# Fitting a nanobody to a pyridoxamine 5'-phosphate oxidase, change by change

The target is a pyridoxamine 5'-phosphate oxidase from the bacterial phylum Chloroflexota, possibly just one domain of it. Enzymes of this family make pyridoxal 5'-phosphate, the active form of vitamin B6.

Target sequence: MPRLERPHFDPSYGITGEPEGASWPATEAKLAASRNYWVATTRRDGAPHAKPVWGLWRDGALWFGCAANSVTGRNLARDPRIAVHLESGDDTVILEGRVQVIAPTPELVLAYNRKYAQPDDQEAEGAAWYRFAPSVALTWLESDFLKTAARWVFN

The binder is a nanobody, numbered here sequentially along its chain.

Starting binder sequence: QVQLQESGGGLVQAGGSLRLSCAASGNLRSFSAVGWYRQAPGKEREFVAGISRKGKIKYADSVKGRFTISRDNAKNTVYLQMNSLKPEDTAVYYCAVRLLDEDGPSPFKYYWGQGTQVTVSS

The predicted pose of the binder on its target:
């Protein structure tokens, strides 16, 4: 369970009290149910790059893969820093941190493939796989932003 | 978008042969794998045979020695020669390709044909 903090707001907003209605278990349910995960990486010159990926949210981490020679693959090989966000800007989940390059277990690959109704195939020539356990997450409901906005800190 | 069309299915007596073809709209050299899967009624789709981009061939144990997968890159076509057919081979056969490109969302994403029925009578 990550530590719950208040986001860093401009003091003029006058925000008081703890973020209410914020729930990490509810956020994890959104992460697990999501089909697409938008990943942001940095190019060699520092420019941003973003694309959607498939992924499996499990054990406090996002597990995903891509072609090793893709822009995303080359970016992460050089600089493992990543931001990941879900589809909605109205019901928002943003994760920040670093990826770890991994070789997924056969069980993890099977679960990943079943999520996307793909064959139980373990061979992915030319792929790179990552485990992403966030260091920070940001969550909010736009319709109730001041009460729900939360910063989640992981260790 | 990748499109795949299977042909060559049909009804055959046990011990007979069929040759399935799969025509692809994309360049076969662009795919990291091509292969055949099958699904019998009430069962999950299962792997039959596949060829990697480097030419590594794999078969399901149930078809080894009876089925042969091949491809013709010039015709963008994948073949499955099925010999010594058994009633247990009755299924819809699907051609599938795996695309591992720069913009793909997953190293395991497959694109599928419509399927062709193979029925093996006893």
């Amino acid at each position: 369970m990550p530590r719950l903090e208040r986001p860093h707001f401009d003091p003029s907003y006058g925000i008081t009290g703890e973020p209410e209605g914020a729930s990490w278990p509810a956020t994890e349910a959104k992460l697990a149910a999501s089909r697409n995960y938008w990943v942001a990486t940095t190019r060699r010159d520092g420019a941003p790059h973003a694309k959607p990926v498939w992924g499996l949210w499990r054990d406090g981490a996002l597990w995903f893969g891509c072609a090793a020679n893709s822009v995303t693959g080359r970016n992460l090989a050089r600089d493992p820093r990543i931001a990941v966000h879900l589809e909605s800007g109205d019901d928002t989940v943003i994760l920040e941190g670093r990826v770890q390059v991994i070789a997924p277990t056969p069980e993890l690959v099977l679960a990943y493939n079943r999520k996307y109704a793909q064959p139980d195939d373990q061979e992915a020539e030319g792929a790179a796989w990552y485990r992403f356990a966030p260091s920070v997450a940001l969550t909010w409901l736009e319709s109730d932003f001041l009460k729900t906005a939360a910063r989640w800190v992981f260790n | 978008q990748v499109q795949l069309q299977e042909s060559g299915g049909g009804l055959v007596q046990a011990g007979g042969s069929l040759r399935l073809s799969c025509a692809a709209s994309g360049n076969l050299r662009s795919f990291s794998a091509v292969g055949w899967y099958r699904q019998a009624p009430g069962k999950e789709r299962e792997f039959v045979a596949g060829i990697s981009r480097k030419g590594k061939i794999k078969y399901a144990d149930s078809v080894k020695g009876r089925f042969t997968i091949s491809r013709d890159n010039a015709k963008n076509t994948v073949y499955l020669q099925m010999n010594s057919l058994k009633p247990e081979d009755t299924a819809v056969y699907y051609c599938a390709v795996r695309l591992l490109d720069e913009d793909g969302p997953s190293p395991f994403k497959y694109y599928w044909g419509q399927g062709t029925q193979v029925t093996v009578s006893s």

The structures and the shifts in binding described here were all computed; none was measured.

The modelled site has two characters. One side is a mostly nonpolar patch: the target's W54, G65, C66, Y112, A127 and W129, with K51 at its edge. The other is an acidic loop running from Q118 to G126, which includes D121, E123 and E125. In the starting model, the binder's CDR3 covers the patch with P105, S106, P107 and F108, while R98 and Y110 reach D121. Framework residues Y37 and W112 rest on the target's P119. This starting binder is the first reference, and each variant is compared with the best design so far.

## G to R at position 104

Against the reference, G to R at position 104 is predicted to leave a poorer binder. This CDR3 glycine makes a backbone hydrogen bond to the target's K51. The arginine variant has no reliably modelled pose, so its new contacts can't be read. A likely reason is that a long, positive side chain is a poor neighbour for a lysine. The reference stays as it was.

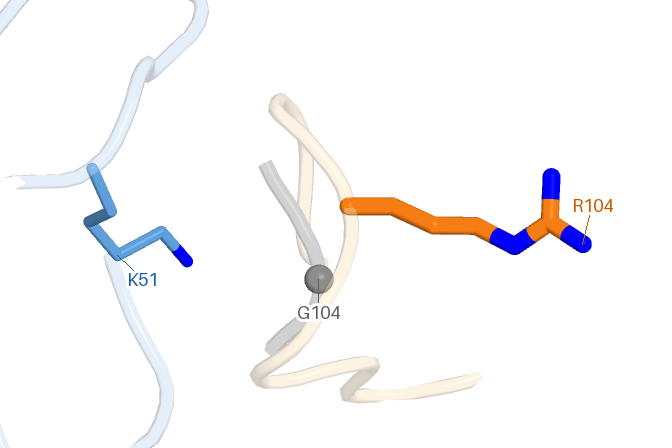
Close-up of G104R beside the target's K51, with the old side chain in gray, the new one in orange and the target's residues in blue. Dashes in these pictures mark polar contacts in a single prediction; the text follows the consensus of the predictions, so the two can differ.

## P to Y at position 105

The P to Y variant at position 105 has been scored against the reference, and its predicted binding was judged far worse. P105, in CDR3, packs against the target's W54 and pairs with it backbone to backbone. With tyrosine the model doesn't settle on a trustworthy arrangement. Tyrosine is much larger than proline, and may simply be too big for the space. The reference is kept.

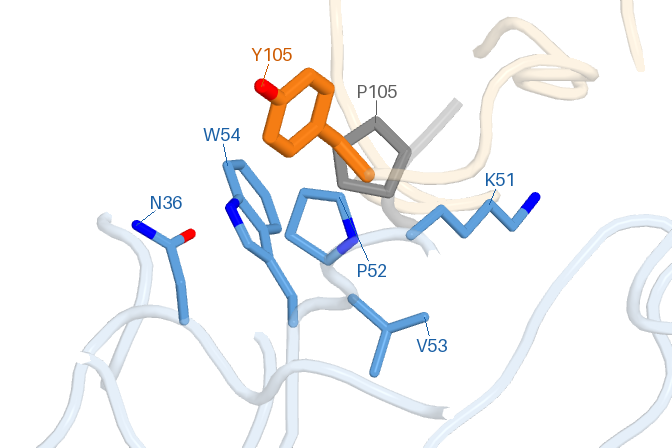
Close-up of P105Y near the target's K51, P52, V53 and W54.

## P to A at position 107 with Y to P at position 110

Were the binder to take on P to A at position 107 and Y to P at position 110, the expected result would be a loss of binding. In the reference, P107 packs on the target's G65, C66 and A127. Y110 lies over Q118 and P119, and hydrogen-bonds to D121. The variant's own contacts are too uncertain to describe. Proline has neither the ring nor the hydroxyl of tyrosine, which may matter here, but the two substitutions came together and can't be separated. The reference is unchanged.

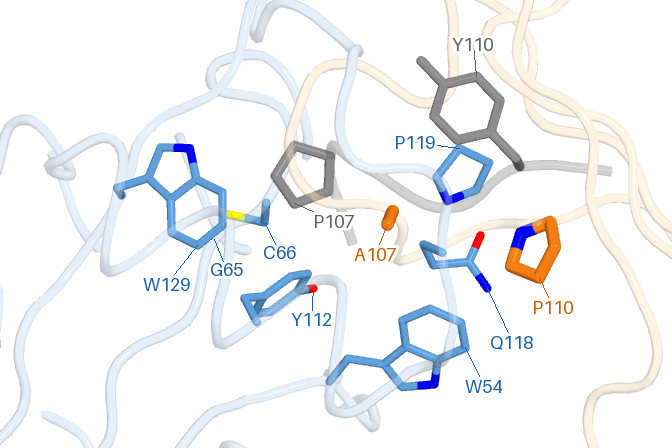
Close-up of P107A and Y110P, with the target's G65, C66, Y112, Q118 and P119 among the residues drawn.

## L to F at position 100 with F to G at position 108

Scoring of L to F at position 100 with F to G at position 108 places the variant, by prediction, well below the reference. Both residues are in CDR3: L100 packs on the target's G126, and F108 on Y112, A124 and W129. No dependable pose comes out for the pair. Glycine has no side chain to replace the phenylalanine's aromatic surface, a plausible part of the loss, though the larger residue at 100 may share the blame. The reference carries on.

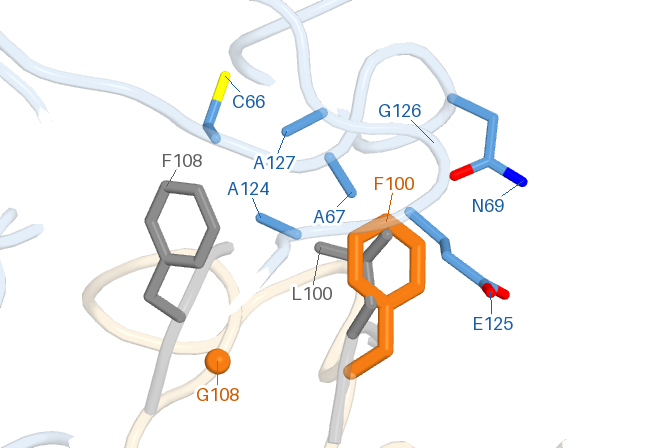
Close-up of L100F and F108G near the target's C66, A67, A124, G126 and A127.

## S to Y at position 106

Binding-wise, the S to Y variant at position 106 is predicted to be unchanged. S106 sits mid-CDR3, touching the target's W54 and hydrogen-bonding to Y112. The tyrosine still packs on W54 but gives up the Y112 bond. Nearby, P105 loses its backbone pairing with W54 and P107 its contact with G65, while S52 in CDR2 gains a hydrogen bond to E125. Extra aromatic surface against W54 may offset what is lost. The variant isn't carried forward.

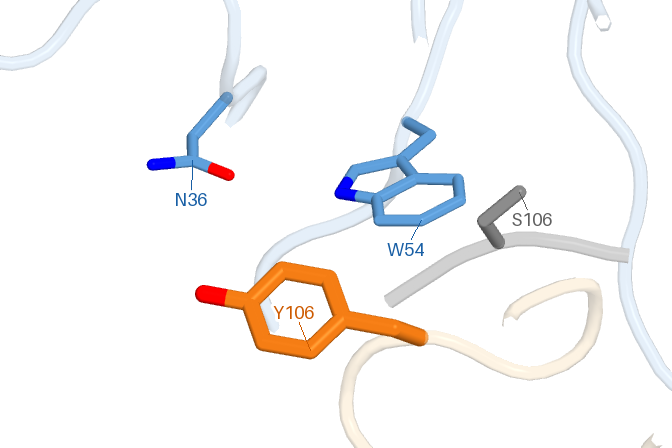
Close-up of S106Y by the target's N36 and W54, with the old binder laid onto the new pose.

## P to S at position 105

The P to S variant's affinity for the target is estimated to be lower than that of the reference. The same proline at 105 is now exchanged for something small and polar, and again the modelled interface is too unsure to interpret. Serine is more flexible and less greasy than proline, so it probably makes a weaker partner for W54. The loss is smaller than the one predicted for tyrosine. The reference stands.

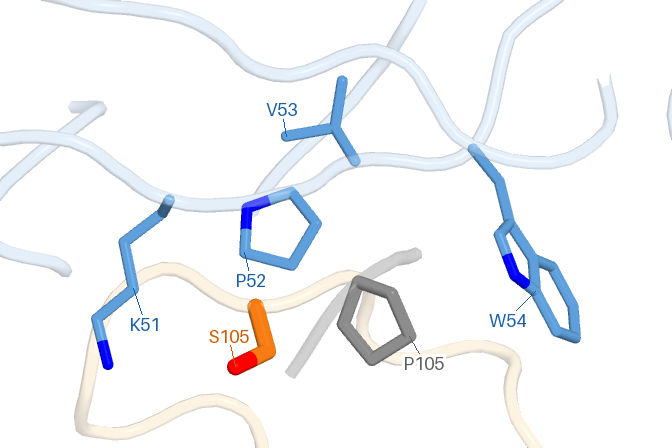
Close-up of P105S near the target's K51, P52, V53 and W54.

## P to G at position 107

Against the reference, P to G at position 107 is predicted to leave an unchanged binder. Proline's contacts with G65, C66 and A127 shrink to a faint touch on the target's W54 and Y112, and S106 loses its bond to Y112. In return, S52 and the backbone of K54 hydrogen-bond to E125, and F108 reaches C66. These gains may make up for the missing side chain. The reference remains in place.

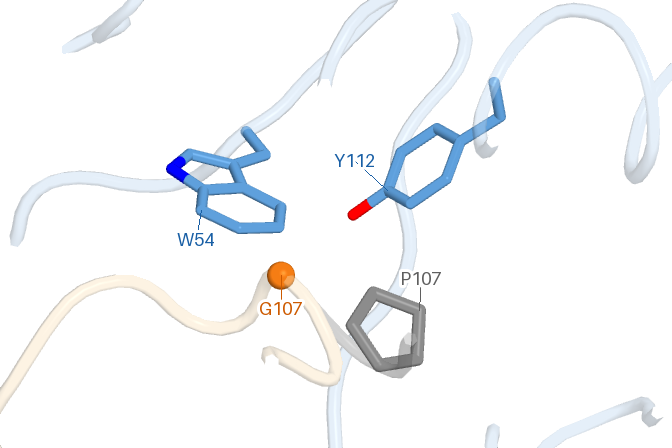
Close-up of P107G by the target's W54 and Y112, with the old binder laid onto the new pose.

## R to Y at position 98

The R to Y variant at position 98 has been scored against the reference, and its predicted binding was judged far worse. R98, at the start of CDR3, forms a salt bridge with the target's D121, and its side chain hydrogen-bonds to the backbone of E123. The tyrosine's placement can't be trusted in detail. What is certain is that tyrosine carries no positive charge to answer the acidic loop, which probably explains much of the drop. The reference holds.

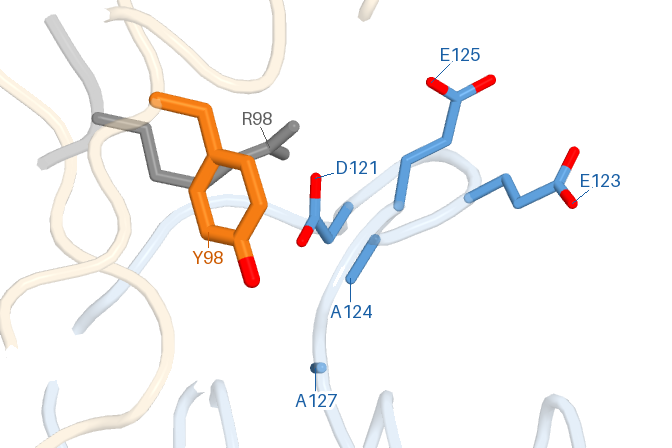
Close-up of R98Y near the target's D121, E123, A124, E125 and A127.

## K to N at position 56 with P to I at position 107

Were the binder to take on K to N at position 56 and P to I at position 107, the expected result would be a loss of binding. K56, in CDR2, only grazes the target's E123, whereas P107 is in fuller contact with G65, C66 and A127. The variant's model is too loose to show what replaces those contacts. Asparagine gives up a positive charge near acidic residues, but nothing here shows which substitution does the harm. The reference doesn't change.

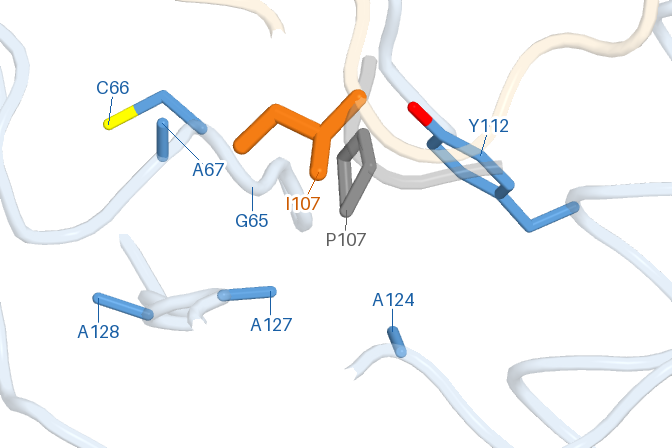
Close-up of P107I near the target's G65, C66, Y112, A124 and A127, with the variant laid onto the earlier design's pose.

## S to M at position 106 with K to V at position 109

Scoring of S to M at position 106 with K to V at position 109 places the variant, by prediction, below the reference. Both original residues pack on the target's W54, and S106 also hydrogen-bonds to Y112. The new pair yields no pose firm enough to analyse. Methionine can't replace serine's hydrogen bond, and valine is shorter than lysine and uncharged; either could contribute. The reference continues.

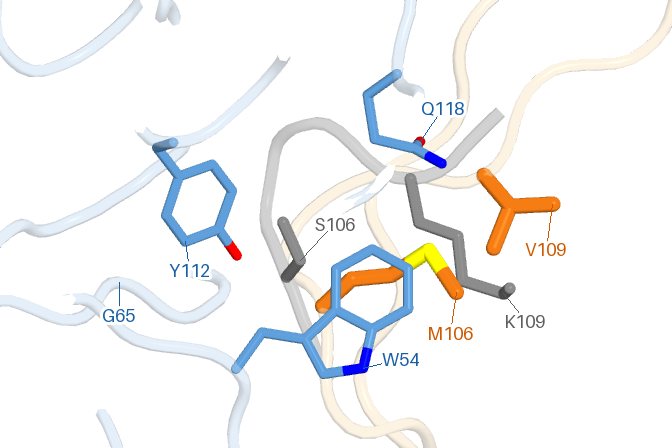
Close-up of S106M and K109V near the target's W54, G65, Y112 and Q118.

## P to W at position 107

Binding-wise, the P to W variant at position 107 is predicted to be impaired. The spot faces G65, C66 and A127, all small target residues. Tryptophan, the bulkiest side chain of all, leaves the model without a convincing fit, and its size is the likeliest cause. The reference is retained.

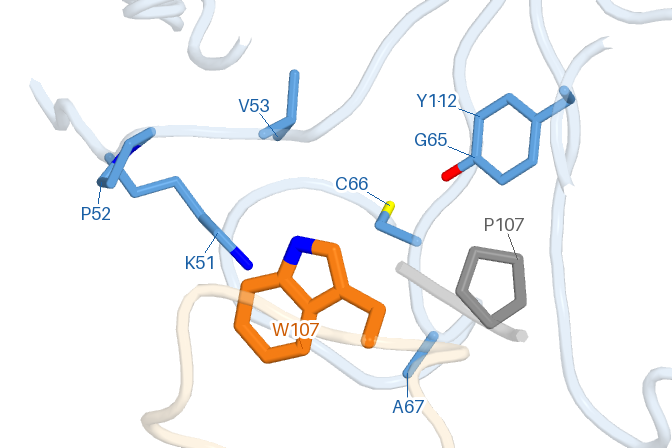
Close-up of P107W near the target's K51, V53, G65, C66 and Y112, with the variant laid onto the earlier design's pose.

## D to E at position 103 with P to L at position 107

The affinity of the variant with D to E at position 103 and P to L at position 107 is estimated to be higher than that of the reference. E103 brushes the target's K51 much as D103 did. L107 keeps proline's contacts with G65, C66 and A127, adds Y112 and W129, and makes a backbone hydrogen bond to Y112. F108 gives up Y112 and W129, and S106 its bond to Y112. Leucine's larger, flexible nonpolar side chain probably suits the patch, although the pair was only scored together. Both substitutions are carried forward in a new reference.

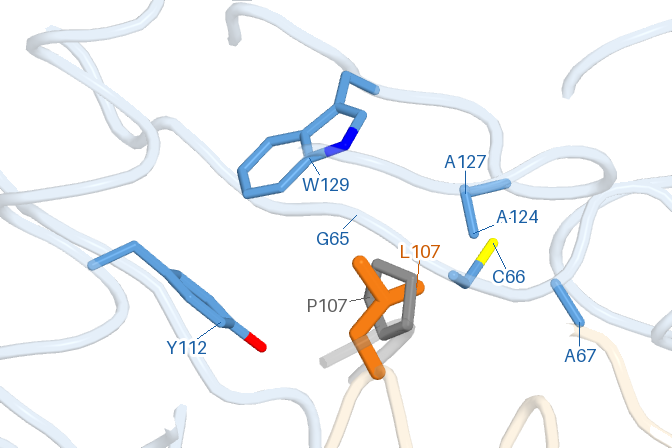
Close-up of P107L near the target's G65, C66, Y112, A127 and W129.

## S to D at position 106

Against the new reference, S to D at position 106 is predicted to leave a much poorer binder. The serine was packing on the target's W54. The aspartate turns to K51 and forms a salt bridge, and F108 picks up G65, Y112 and A127. However, P105 loses V53 and W54, including the backbone pairing. The new salt bridge may not repay the cost of bringing a charge into this mostly nonpolar area. The reference stays put.

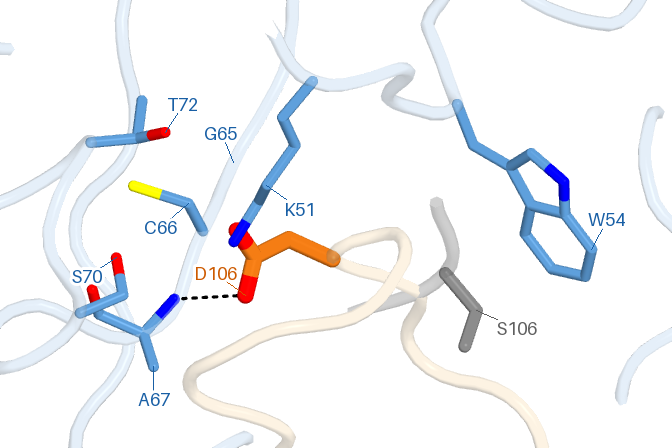
Close-up of S106D near the target's K51, W54, C66 and S70.

## S to T at position 52

The S to T variant at position 52 has been scored against the reference, and its predicted binding was judged better. In the reference, this CDR2 serine hydrogen-bonds to the target's E125. Threonine keeps that bond and also packs on E123 and E125, while K58 lets go of Q122 and L100 of A127. Threonine's extra methyl group, added without losing the hydroxyl, is a reasonable explanation. T52 joins the reference.

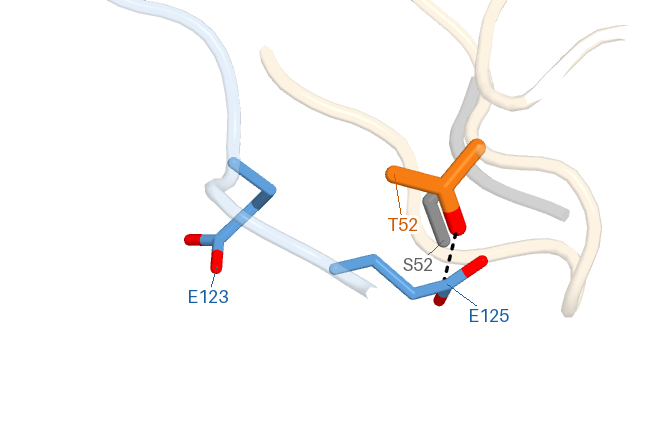
Close-up of S52T beside the target's E123 and E125.

## L to I at position 100 with L to G at position 107

Were the binder to take on L to I at position 100 and L to G at position 107, the expected result would be a large loss of binding. L100 packs on the target's A67 and G126, and L107 on C66, Y112, A127 and W129. The variant's interface can't be resolved with confidence. Removing leucine's whole side chain at 107 bares much nonpolar surface and probably costs a good deal, but the share due to position 100 is unknown. The reference is left alone.

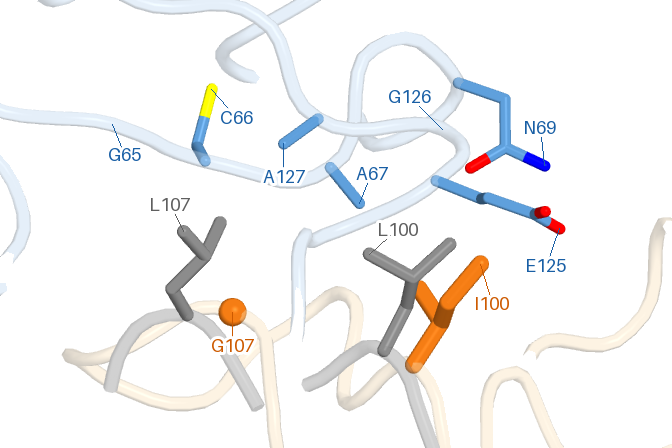
Close-up of L100I and L107G near the target's G65, C66, A67, G126 and A127.

## R to K at position 98

Scoring of R to K at position 98 places the variant, by prediction, above the reference. In the current reference, R98's side chain hydrogen-bonds to the backbone of the target's E123. The lysine instead forms a salt bridge with D121 and bonds to the backbone of Q122. K58 regains Q122 and L100 regains A127, while T52 loses E123 and K54 its backbone bond to E125. Lysine keeps the positive charge this acidic loop appears to favor. K98 becomes part of the reference.

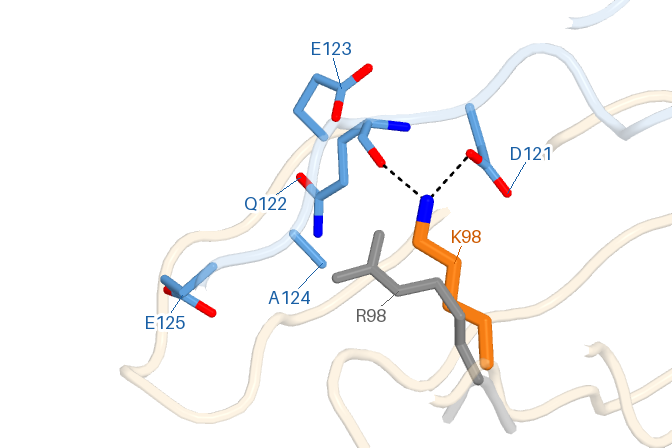
Close-up of R98K near the target's D121, Q122, E123 and E125.

## S to D at position 106, on the updated reference

Binding-wise, the S to D variant at position 106 is predicted to be badly impaired. This time the aspartate stays on the target's W54, as the serine did, and makes no salt bridge. Elsewhere K56 pairs with E123, but F47 loses D121, K58 loses Q122, and K98 loses its bond to the backbone of Q122. As before, a negative charge against a mainly nonpolar surface is a likely burden. The reference is kept.

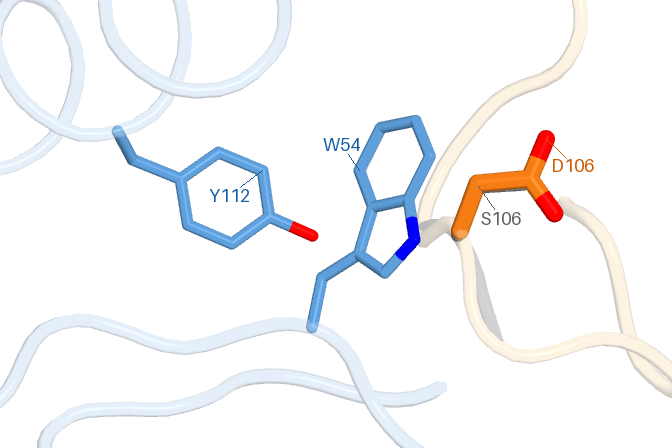
Close-up of S106D beside the target's W54 and Y112.

## K to R at position 56

The K to R variant's affinity for the target is estimated to be close to that of the reference. K56 has no lasting contact with the target, while R56 forms a salt bridge with E125. That would suggest a gain, so the contacts alone don't explain the result. The substitution isn't adopted.

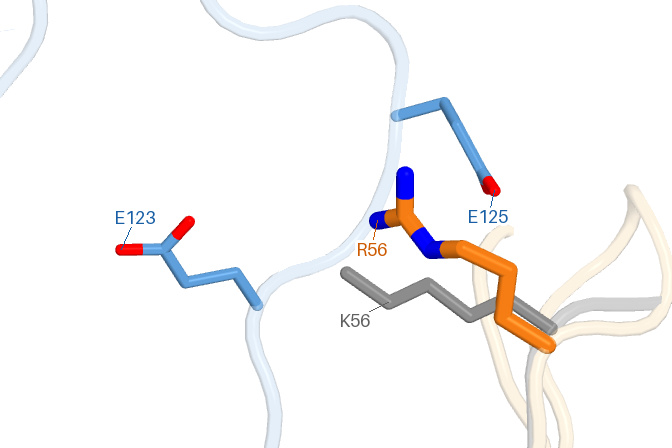
Close-up of K56R beside the target's E123 and E125.

## The final design

The best design carries S52T, R98K, D103E and P107L, and is predicted to bind far better than the starting binder.

Final binder sequence: QVQLQESGGGLVQAGGSLRLSCAASGNLRSFSAVGWYRQAPGKEREFVAGITRKGKIKYADSVKGRFTISRDNAKNTVYLQMNSLKPEDTAVYYCAVKLLDEEGPSLFKYYWGQGTQVTVSS

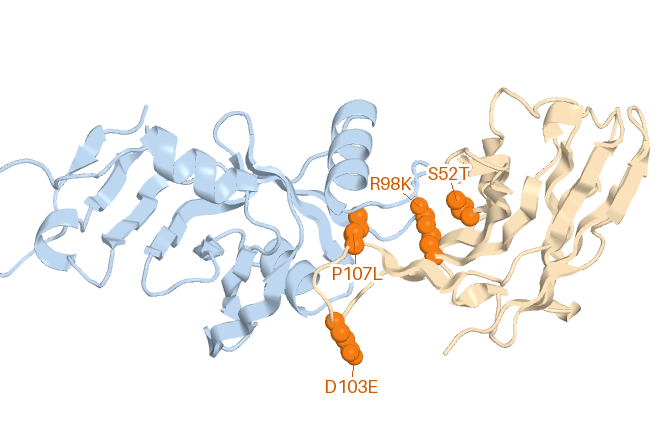
The whole final complex, with the target in pale blue, the binder in pale orange, and the side chains that differ from the start as orange spheres.

## What this target wants from a binder

The predictions favor a CDR3 that covers the nonpolar patch and basic or hydroxyl-bearing side chains that face the acidic loop.

Position 107 is central to the patch. Leucine is favored there, on the evidence of a variant that also changed position 103. Tryptophan looks too large, and glycine merely matches proline. Alanine and isoleucine appeared only in losing pairs, so their own effects remain open.

Beside it, position 105 favors proline over both tyrosine and serine. Position 106 tolerates serine or tyrosine but not aspartate, which is predicted to cost heavily on two different references. Position 104 favors glycine over arginine. Positions 100 and 108 hold nonpolar side chains on the patch and its border; replacing them did badly, but always in pairs.

On the acidic side, position 98 needs a positive charge: lysine is favored over arginine, and tyrosine does far worse. Position 52 favors threonine, which combines a hydroxyl with a little more bulk. Y110, with its ring on Q118 and P119 and its bond to D121, looks worth keeping, though it was only changed alongside position 107. At position 56, arginine offers no predicted advantage over lysine.

What to avoid, then, is negative charge at 106, excess bulk at 105 or 107, and the loss of positive charge at 98. Y37, F47, K58 and W112 also touch the target in the final model, but they were never varied, so their importance is untested even by prediction.